Mutations in an antibody Fv modeled against a Verrucomicrobiota gamma-glutamylcyclotransferase family protein

Target sequence, possibly a single domain of the protein: MNTGKLLFVYGTLKRACSNHHYLSNQEFVGAARTTPGFCLYALDGFPGMVAMPDEREGVVGEIWSVDAAALVRLDGLEGLTEGMYRREIVPLLAPYANRGIEGYLYARSIQGRHEVGSTWNE

Starting Fv, heavy and light variable domains: VH: EVKLEESGAELVRPGASVTLSCAASGYTFTDYHIHWVKQPPVGGLEWIGTLRPKFGLAAYNQNFKGRATLTADKSSSTAYMELRSLTSEDSAVYYCTRFNLYPDEDGDIFGMDYWGQGTSVTVSS VL: DIQMTQSPSSLSASLGGKVTITCQSSQDIYNIVGWYQHKPGKGPRLLIHYASNLAPDIPSRFSGSGSGRDYSFSISNLEPEDTATYYCLQLYSSNYTFGAGTKLELK

The two are predicted to dock like this:
């Protein structure tokens, strides 16, 4: 029995997006939205979610249950070791509130980058 | 074919610096991390650090932080490691290796799948 | 850092025989371990990843198994080319760590 870790994804990992194959054989749980205070910035062909206290809509994404091998591979893609993203608990709206679900927050400067709002589309 | 070609042997004095190179071919250089690994004359292999060439981002084993610098030249598909403040304990063979984390539906690979031939560094007084 | 305790440190074996090498990690690593062959003058070669998956073009006489903290690597039908040093490597935690290595000699 493998109880996967719940992960909020909002960018290239979503269904129909360019890196979705990193979630092969993992379980889709549901569509989700963060609480207010987060937004997306366009980076070099992919989004970064950052805390933005005055933002009012939050970020739209998906929750996936991922096993340990997938999580390590995803952390590699997101560059946790070299500090590109951080993996932290992300507050989500119901029905996923207070379940300790993690997501990737962009850890580098967004200076000179364009805000793309609540939803990443490809 | 994927190939990582490392620079030639180095003989250096204590306190000096050395820069080793790792020229990549046969794949898209910016799609993969490059890691560096030390093999001392006695003992096992030790991970030094990782470099993401696309973004110029690197991270290091604590034992090498402050003395090692990992960089890349994307135009020549070459990774570099500078080691500073050398001591006799730095005498070793140093490898560069490609880190594969790309999944596919069957038979994916997760690991250091291609390695350079190694560069010998000898630090002698 | 996760310690990888590899044993034995060396062994001798006969052609056509079988050997088994073990690695024990200091914590659970969820099968995120690889096995590498290293011969003098060459870079290491990936043999096994995810504890039990053969890398491309590696003969099936190489095998791996294990879970949790206890991992094994075996070579059956030993050939002269198998003379080498073998290492396990954990890729679960970013300060990646190798076992100390096992030197295999064929008689």
């Amino acid at each position: 029995m493998n109880t996967g870790k719940l992960l909020f994804v909002y960018g290239t990992l979503k269904r129909a997006c360019s890196n979705h194959h990193y979630l092969s054989n993992q379980e889709f749980v549901g569509a989700a939205r963060t609480t207010p205070g987060f937004c997306l910035y366009a980076l070099d062909g992919f989004p970064g979610m950052v805390a933005m206290p005055d933002e009012r809509e939050g970020v739209v994404g998906e929750i996936w249950s991922v096993d340990a091998a997938a999580l390590v591979r995803l952390d590699g893609l997101e560059g946790l070791t070299e500090g590109m993203y951080r993996r932290e608990i992300v507050p989500l709206l119901a029905p996923y509130a207070n379940r300790g679900i993690e997501g990737y927050l962009y850890a580098r400067s967004i200076q000179g980058r364009h805000e793309v709002g609540s939803t990443w589309n490809e | 074919e994927v190939k990582l070609e490392e620079s030639g042997a180095e003989l250096v004095r204590p306190g000096a610096s050395v820069t080793l190179s790792c020229a990549a071919s046969g794949y898209t250089f910016t799609d993969y991390h490059i890691h560096w690994v030390k093999q001392p004359p006695v003992g096992g292999l030790e991970w030094i650090g990782t470099l993401r060439p696309k973004f110029g981002l690197a991270a290091y084993n604590q034992n090498f932080k402050g003395r090692a610098t990992l960089t890349a030249d994307k135009s020549s598909s070459t990774a570099y490691m500078e080691l500073r403040s050398l001591t006799s304990e730095d005498s070793a063979v140093y490898y560069c290796t490609r880190f594969n984390l790309y999944p596919d539906e069957d038979g994916d690979i997760f690991g250091m799948d291609y390695w350079g031939q190694g560069t010998s560094v000898t630090v002698s007084s | 850092d996760i310690q990888m305790t590899q044993s034995p440190s060396s062994l001798s074996a006969s052609l056509g025989g079988k050997v088994t090498i073990t690695c024990q990690s200091s914590q659970d690593i969820y099968n995120i371990v690889g096995w590498y062959q290293h011969k003098p003058g060459k870079g290491p070669r990936l043999l096994i990843h995810y504890a039990s998956n053969l890398a491309p073009d590696i003969p099936s006489r190489f095998s791996g198994s294990g879970s949790g903290r206890d991992y094994s690597f075996s070579i059956s039908n030993l050939e002269p080319e198998d003379t080498a040093t073998y290492y396990c490597l954990q890729l679960y935690s970013s300060n990646y760590t190798f076992g100390a290595g096992t030197k295999l000699e064929l008689k």

The site combines a helical surface, including Tyr22, Ala68, Ala69, Val72, Arg73, Gly76 and Leu77, with loops bearing Phe46, Thr81, Glu82, Met84 and Arg108. Heavy CDR-H3 and the light chain lie against the helices, while heavy CDR-H1 and CDR-H2 mainly face the loops. Numbering is sequential along each chain; antibody residues are labeled heavy or light, and unlabeled residues belong to the target. All structures and binding effects described here are computed, and none has been tested experimentally.

Trial 1. Tryptophan is put in place of heavy Leu57, which rests on Glu82 and Met84, and threonine in place of light Ser94, which grazes Thr81. The pair is predicted to weaken binding greatly relative to the starting design. The tryptophan additionally reaches Phe46 and Gly79, and the threonine meets Thr81, but heavy Arg52 loses its salt bridge to Glu82 and heavy Phe55 leaves Met84. The bulky ring may gain its contacts by displacing more useful ones.

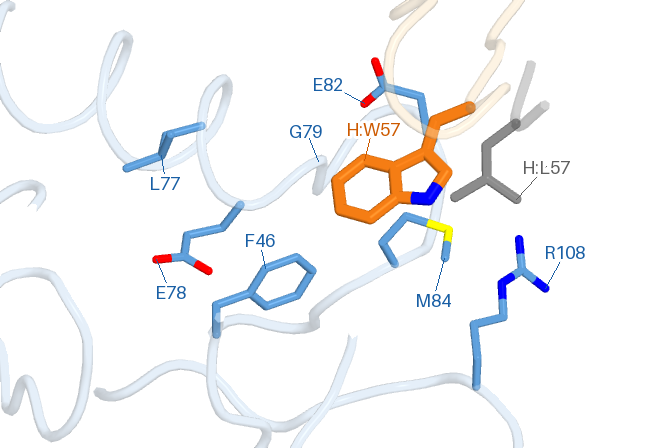
Tryptophan in place of heavy Leu57 near Phe46, Glu82 and Met84, with the old side chain gray, the new one orange and target residues blue. Here and below, any dashes link polar atoms that lie close in one sampled model; the description keeps to bonds found in a majority of the models.

Trial 2. Glutamate is put in place of both heavy Leu57, beside Glu82 and Met84, and light Tyr50, which contacts Ala69 and hydrogen-bonds to Arg73. Predicted binding is sharply reduced. The glutamates form salt bridges with Arg108 and Arg73, respectively, but give up Met84 and Ala69, and the bridge from heavy Arg52 to Glu82 disappears. The new ion pairs probably fail to repay these losses, particularly with an added negative charge next to Glu82.

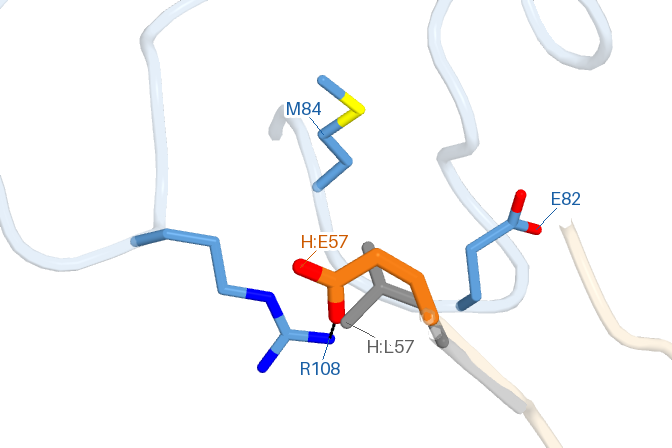
Glutamate in place of heavy Leu57, with Glu82, Met84 and Arg108.

Trial 3. Leucine is put in place of heavy Arg52, which pairs with Glu82 and hydrogen-bonds to the Leu77 backbone, and of heavy Asp108, which pairs with Arg73. These mutations are expected to reduce affinity. The first leucine still lies against Glu82, the second finds no stable partner, and heavy His33 loses its hydrogen bond to Glu82. The likely cost is that charged target groups are left without polar partners.

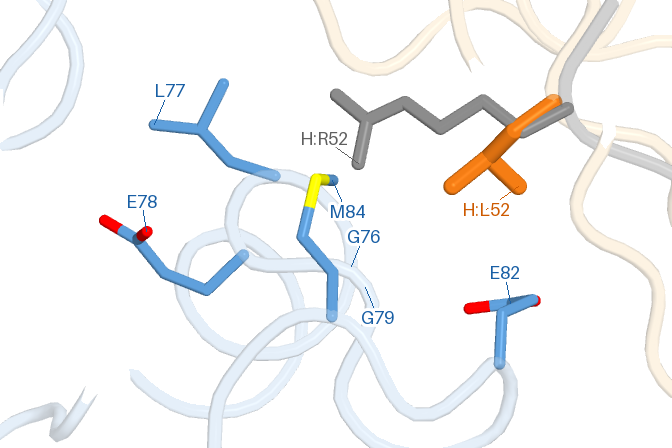
Leucine in place of heavy Arg52, with Leu77, Glu82 and Met84.

Trial 4. Tryptophan is put in place of heavy Phe110, which covers Val72 and Arg73, and serine in place of light Ile32, which covers Ala69 and Val72. A large loss of affinity is predicted. The complex cannot be modeled reliably, so no new contacts can be assigned. Crowding by the larger ring or loss of nonpolar cover over Val72 could be responsible.

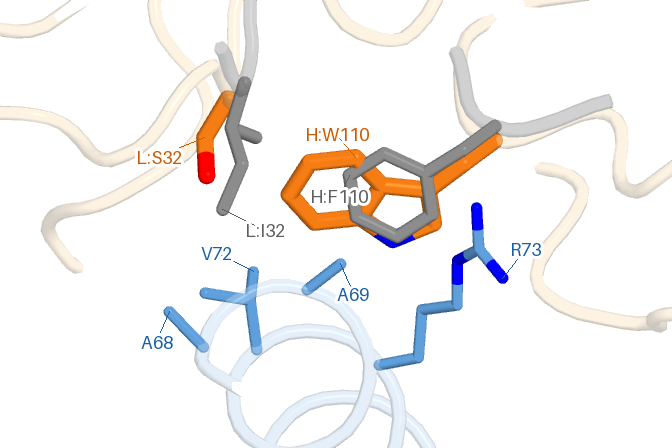
Tryptophan in place of heavy Phe110 and serine in place of light Ile32, with Ala69, Val72 and Arg73.

Trial 5. Phenylalanine is put in place of heavy Arg52, the partner of Glu82 and the Leu77 backbone, and leucine in place of heavy Phe55, which sits against Phe46 and Met84. Predicted binding is much reduced. The new phenylalanine touches Leu77 but cannot supply the arginine's polar bonds, while the leucine retains only Met84. Losing both the ion pair and the aromatic contact with Phe46 plausibly explains the decline.

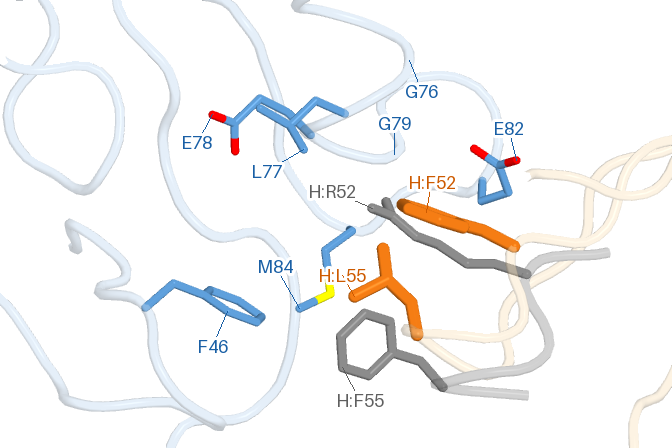
Phenylalanine in place of heavy Arg52 and leucine in place of heavy Phe55, with Phe46, Leu77, Glu82 and Met84.

Trial 6. The only mutation is isoleucine in place of light Tyr50, the CDR-L2 residue that contacts Ala69 and hydrogen-bonds to Arg73. It is predicted to weaken binding severely. The model gives no dependable binding geometry, leaving the cause uncertain. Isoleucine branches close to the backbone, a shape that may fit poorly here.

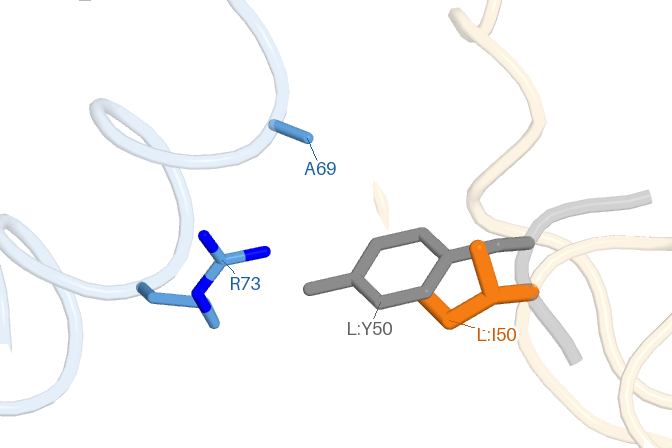
Isoleucine in place of light Tyr50, with Ala69 and Arg73.

Trial 7. Proline is put in place of heavy Asp108, the salt-bridge partner of Arg73, and leucine in place of light Tyr30, which rests on Ala68. Affinity is expected to fall steeply. The proline touches Arg73 without pairing with its charge, and the leucine keeps Ala68. Heavy Leu101 loses Tyr22 and its backbone hydrogen bond to Arg73, and light Tyr92 leaves Val72. These wider losses suggest that proline's rigid backbone distorts CDR-H3, although the light mutation may contribute.

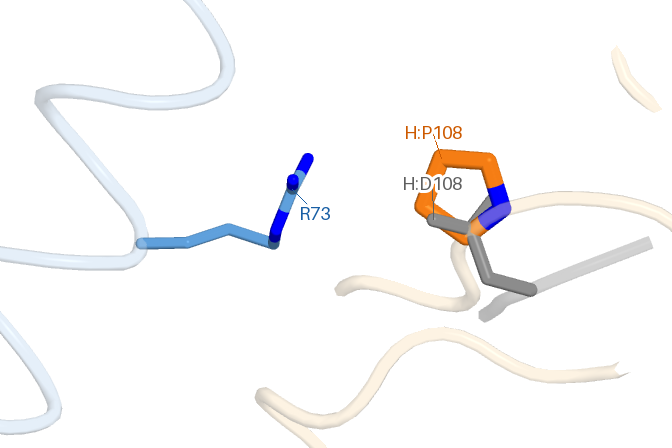
Proline in place of heavy Asp108, with Arg73.

Trial 8. Isoleucine is put in place of heavy Leu101, which contacts Tyr22 and Gly76 and bonds through its backbone to Arg73, and leucine in place of heavy Phe110, which lies over Val72 and Arg73. Together they are predicted to strengthen binding, and this design becomes the running best. The isoleucine keeps Gly76 and the backbone bond, and the leucine keeps Arg73. Although their contacts with Tyr22 and Val72 lapse, heavy Asp108 gains a backbone hydrogen bond to Arg73, heavy Thr50 meets Thr81, and light Ile32 reaches Ala68. The more compact pair may let neighboring loops settle closer to the target.

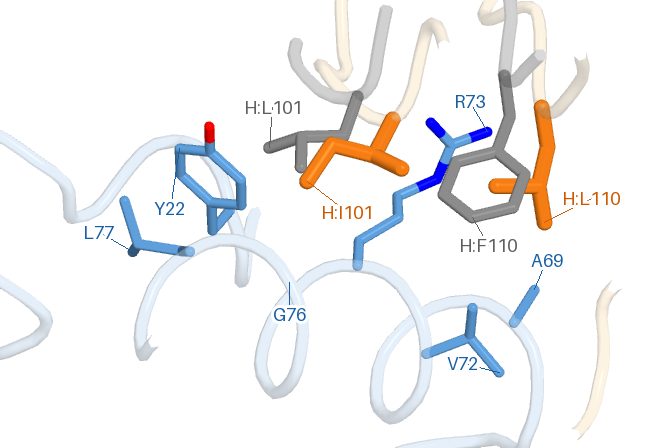
Isoleucine in place of heavy Leu101 and leucine in place of heavy Phe110, with Tyr22, Val72, Arg73 and Gly76.

Trial 9. Alanine is put in place of heavy Arg52, which now bonds to the backbones of Gly76 and Leu77 as well as pairing with Glu82, and leucine in place of heavy Ala58, which only brushes Glu82. Predicted binding falls far below that of the running best. Neither new residue makes appreciable contact, heavy Thr50 leaves Thr81, and heavy Phe55 leaves Met84. Removing the arginine probably strips away an anchor that nothing here replaces.

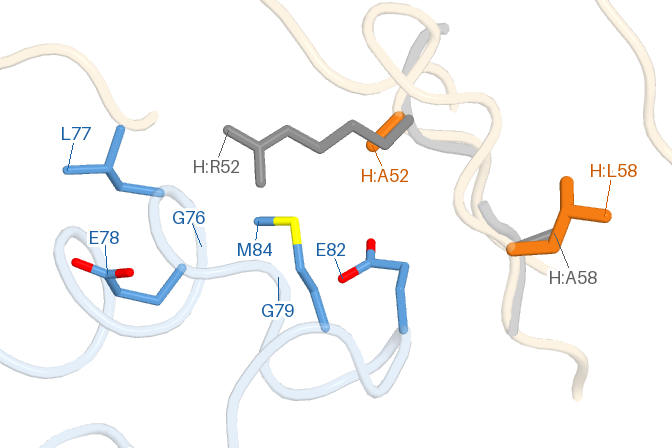
Alanine in place of heavy Arg52 and leucine in place of heavy Ala58, with Gly76, Leu77 and Glu82.

Trial 10. Phenylalanine is put in place of heavy Tyr102, which lies against Tyr22, and proline in place of light Tyr92, now only marginally in contact with Val72. Predicted binding is essentially unchanged, and neither mutation is kept. The phenylalanine retains Tyr22 and bonds through its backbone to Arg73, while the proline remains at the fringe of Val72. Unless opposing effects cancel, neither the heavy tyrosine's hydroxyl nor the light tyrosine's ring appears to contribute much.

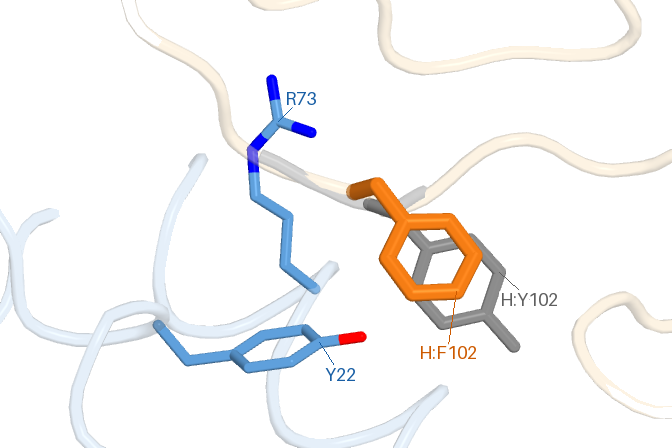
Phenylalanine in place of heavy Tyr102, with Tyr22 and Arg73.

Trial 11. Isoleucine is put in place of heavy Tyr102, the neighbor of Tyr22, with no other mutation. This is expected to enhance affinity and is carried forward in the running best. The isoleucine only skims Tyr22 and Arg73, so direct contacts do not explain the gain. A beta-branched residue might favor a suitable CDR-H3 conformation.

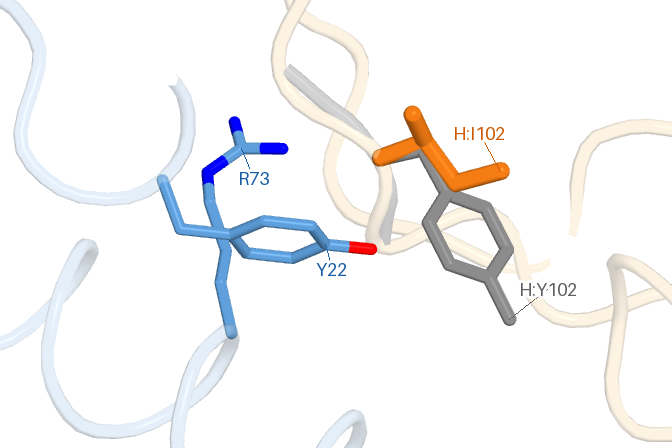
Isoleucine in place of heavy Tyr102, with Tyr22 and Arg73.

Trial 12. Isoleucine is put in place of both heavy Arg52, which engages Gly76, Leu77 and Glu82, and light Tyr30, which contacts Ala68. Predicted binding is reduced. The isoleucines stay against Glu82 and Ala68, respectively, but the arginine's polar bonds are gone, and heavy Thr50 takes over from heavy His33 in hydrogen-bonding to Glu82. As in trial 3, aliphatic contact with Glu82 seems only a partial substitute for the arginine.

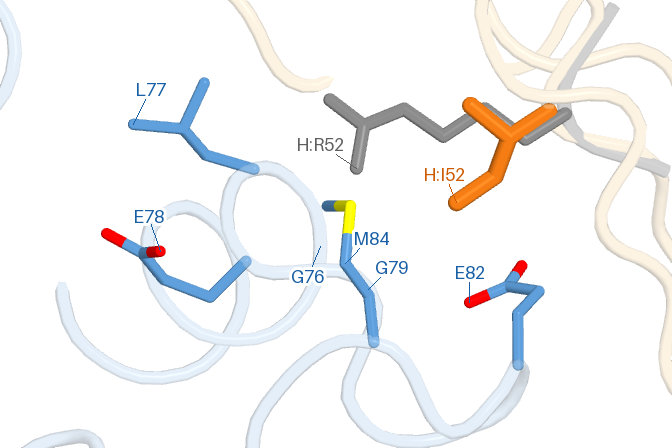
Isoleucine in place of heavy Arg52, with Gly76, Leu77 and Glu82.

Trial 13. Leucine is put back in place of heavy Ile101, which contacts Arg73 and Gly76, and threonine in place of light Ile32, which spans Ala68, Ala69 and Val72. The combination is predicted to weaken binding. The leucine regains Tyr22 and keeps the backbone bond to Arg73, but its side chain leaves that residue. The threonine scarcely reaches Val72, and heavy Leu110 loses a contact with Ala69. Poorer coverage of this nonpolar patch is a likely contributor.

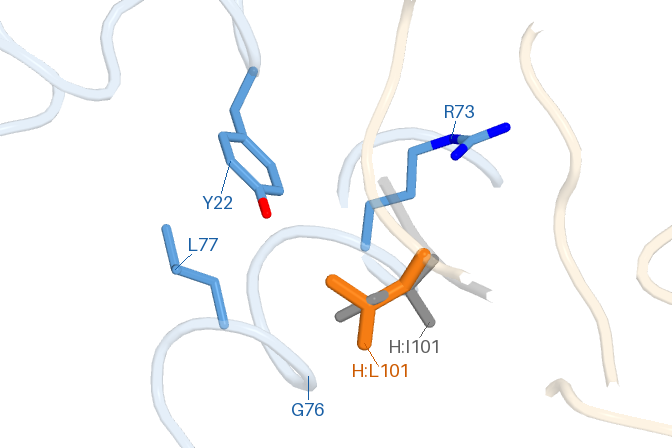
Leucine in place of heavy Ile101, with Tyr22, Arg73 and Gly76.

Trial 14. Isoleucine is put in place of heavy Phe55, which contacts Phe46 and Met84, and leucine again in place of heavy Ile101, beside Arg73 and Gly76. Affinity is expected to decrease. The isoleucine keeps Met84 but misses Phe46, the leucine no longer lies against Arg73, and heavy Arg52 shifts its nonpolar contact from Glu82 to Met84. Together with trial 5, this suggests that reaching Phe46 takes an aromatic ring, though either mutation could account for the decrease.

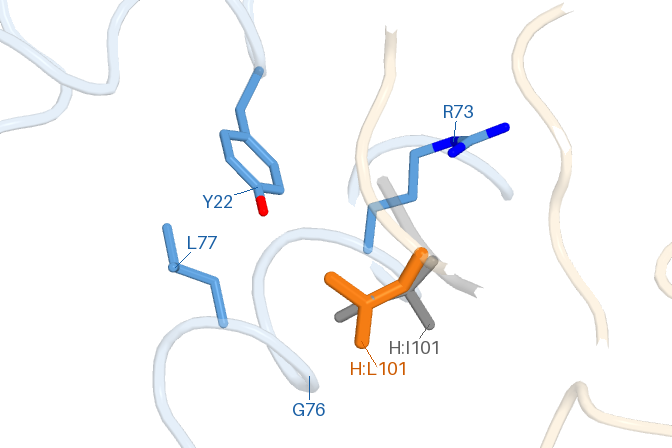
Leucine in place of heavy Ile101, with Tyr22, Arg73, Gly76 and Leu77.

Trial 15. Leucine is put in place of light Tyr50, which by now contacts only Ala69, and tryptophan in place of light Tyr92, at the edge of Val72. Predicted binding is improved, and both mutations enter the running best. The leucine preserves the Ala69 contact, and the tryptophan extends across Ala68 and Val72. Fuller coverage of the helix is the likely benefit. The contrast with isoleucine in trial 6 may reflect side-chain shape, the accompanying tryptophan or the tyrosine's hydrogen bond having already lapsed.

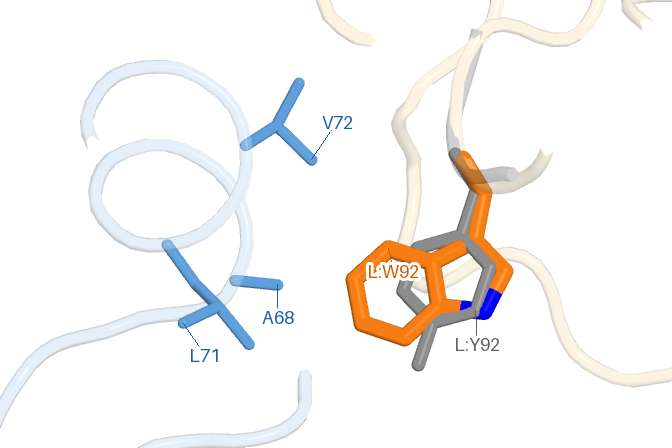
Tryptophan in place of light Tyr92, with Ala68, Leu71 and Val72.

The design from trial 15 is the best overall, carrying heavy Ile101, Ile102 and Leu110 and light Leu50 and Trp92. Its interface is modeled with confidence, and it is predicted to bind much more strongly than the starting design.

Final Fv: VH: EVKLEESGAELVRPGASVTLSCAASGYTFTDYHIHWVKQPPVGGLEWIGTLRPKFGLAAYNQNFKGRATLTADKSSSTAYMELRSLTSEDSAVYYCTRFNIIPDEDGDILGMDYWGQGTSVTVSS VL: DIQMTQSPSSLSASLGGKVTITCQSSQDIYNIVGWYQHKPGKGPRLLIHLASNLAPDIPSRFSGSGSGRDYSFSISNLEPEDTATYYCLQLWSSNYTFGAGTKLELK

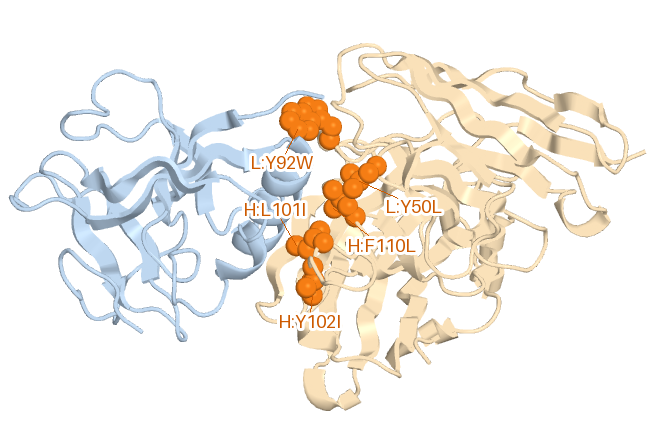
The final complex, with the target pale blue, the antibody pale orange and side chains that differ from the start shown as orange spheres.

Most mutations were made in pairs, so preferences at individual positions are largely inferred. At the target's loops, the predictions favor a polar anchor within nonpolar surroundings. Heavy Arg52 pairs with Glu82 and bonds to the Gly76 and Leu77 backbones, supported by heavy His33, and every design lacking this arginine has weaker predicted binding. Beside it, the models prefer aromatic heavy Phe55 against Phe46 and Met84, and medium-sized heavy Leu57 over a bulky or acidic residue.

At the helices, the predictions favor backbone hydrogen bonds to Arg73 from heavy Ile101, Asp108 and Ile109, with heavy Pro103 against His21 and Tyr22 and aliphatic side chains at heavy positions 101, 102 and 110. The small nonpolar residues Ala68, Ala69 and Val72 are best covered by hydrophobic partners: heavy Leu110 and light Tyr30, Ile32, Leu50 and Trp92. The models argue against small polar residues at light position 32, isoleucine or glutamate at light position 50, leucine or proline at heavy position 108, tryptophan at heavy position 110, and new contacts gained at the expense of the Glu82 salt bridge.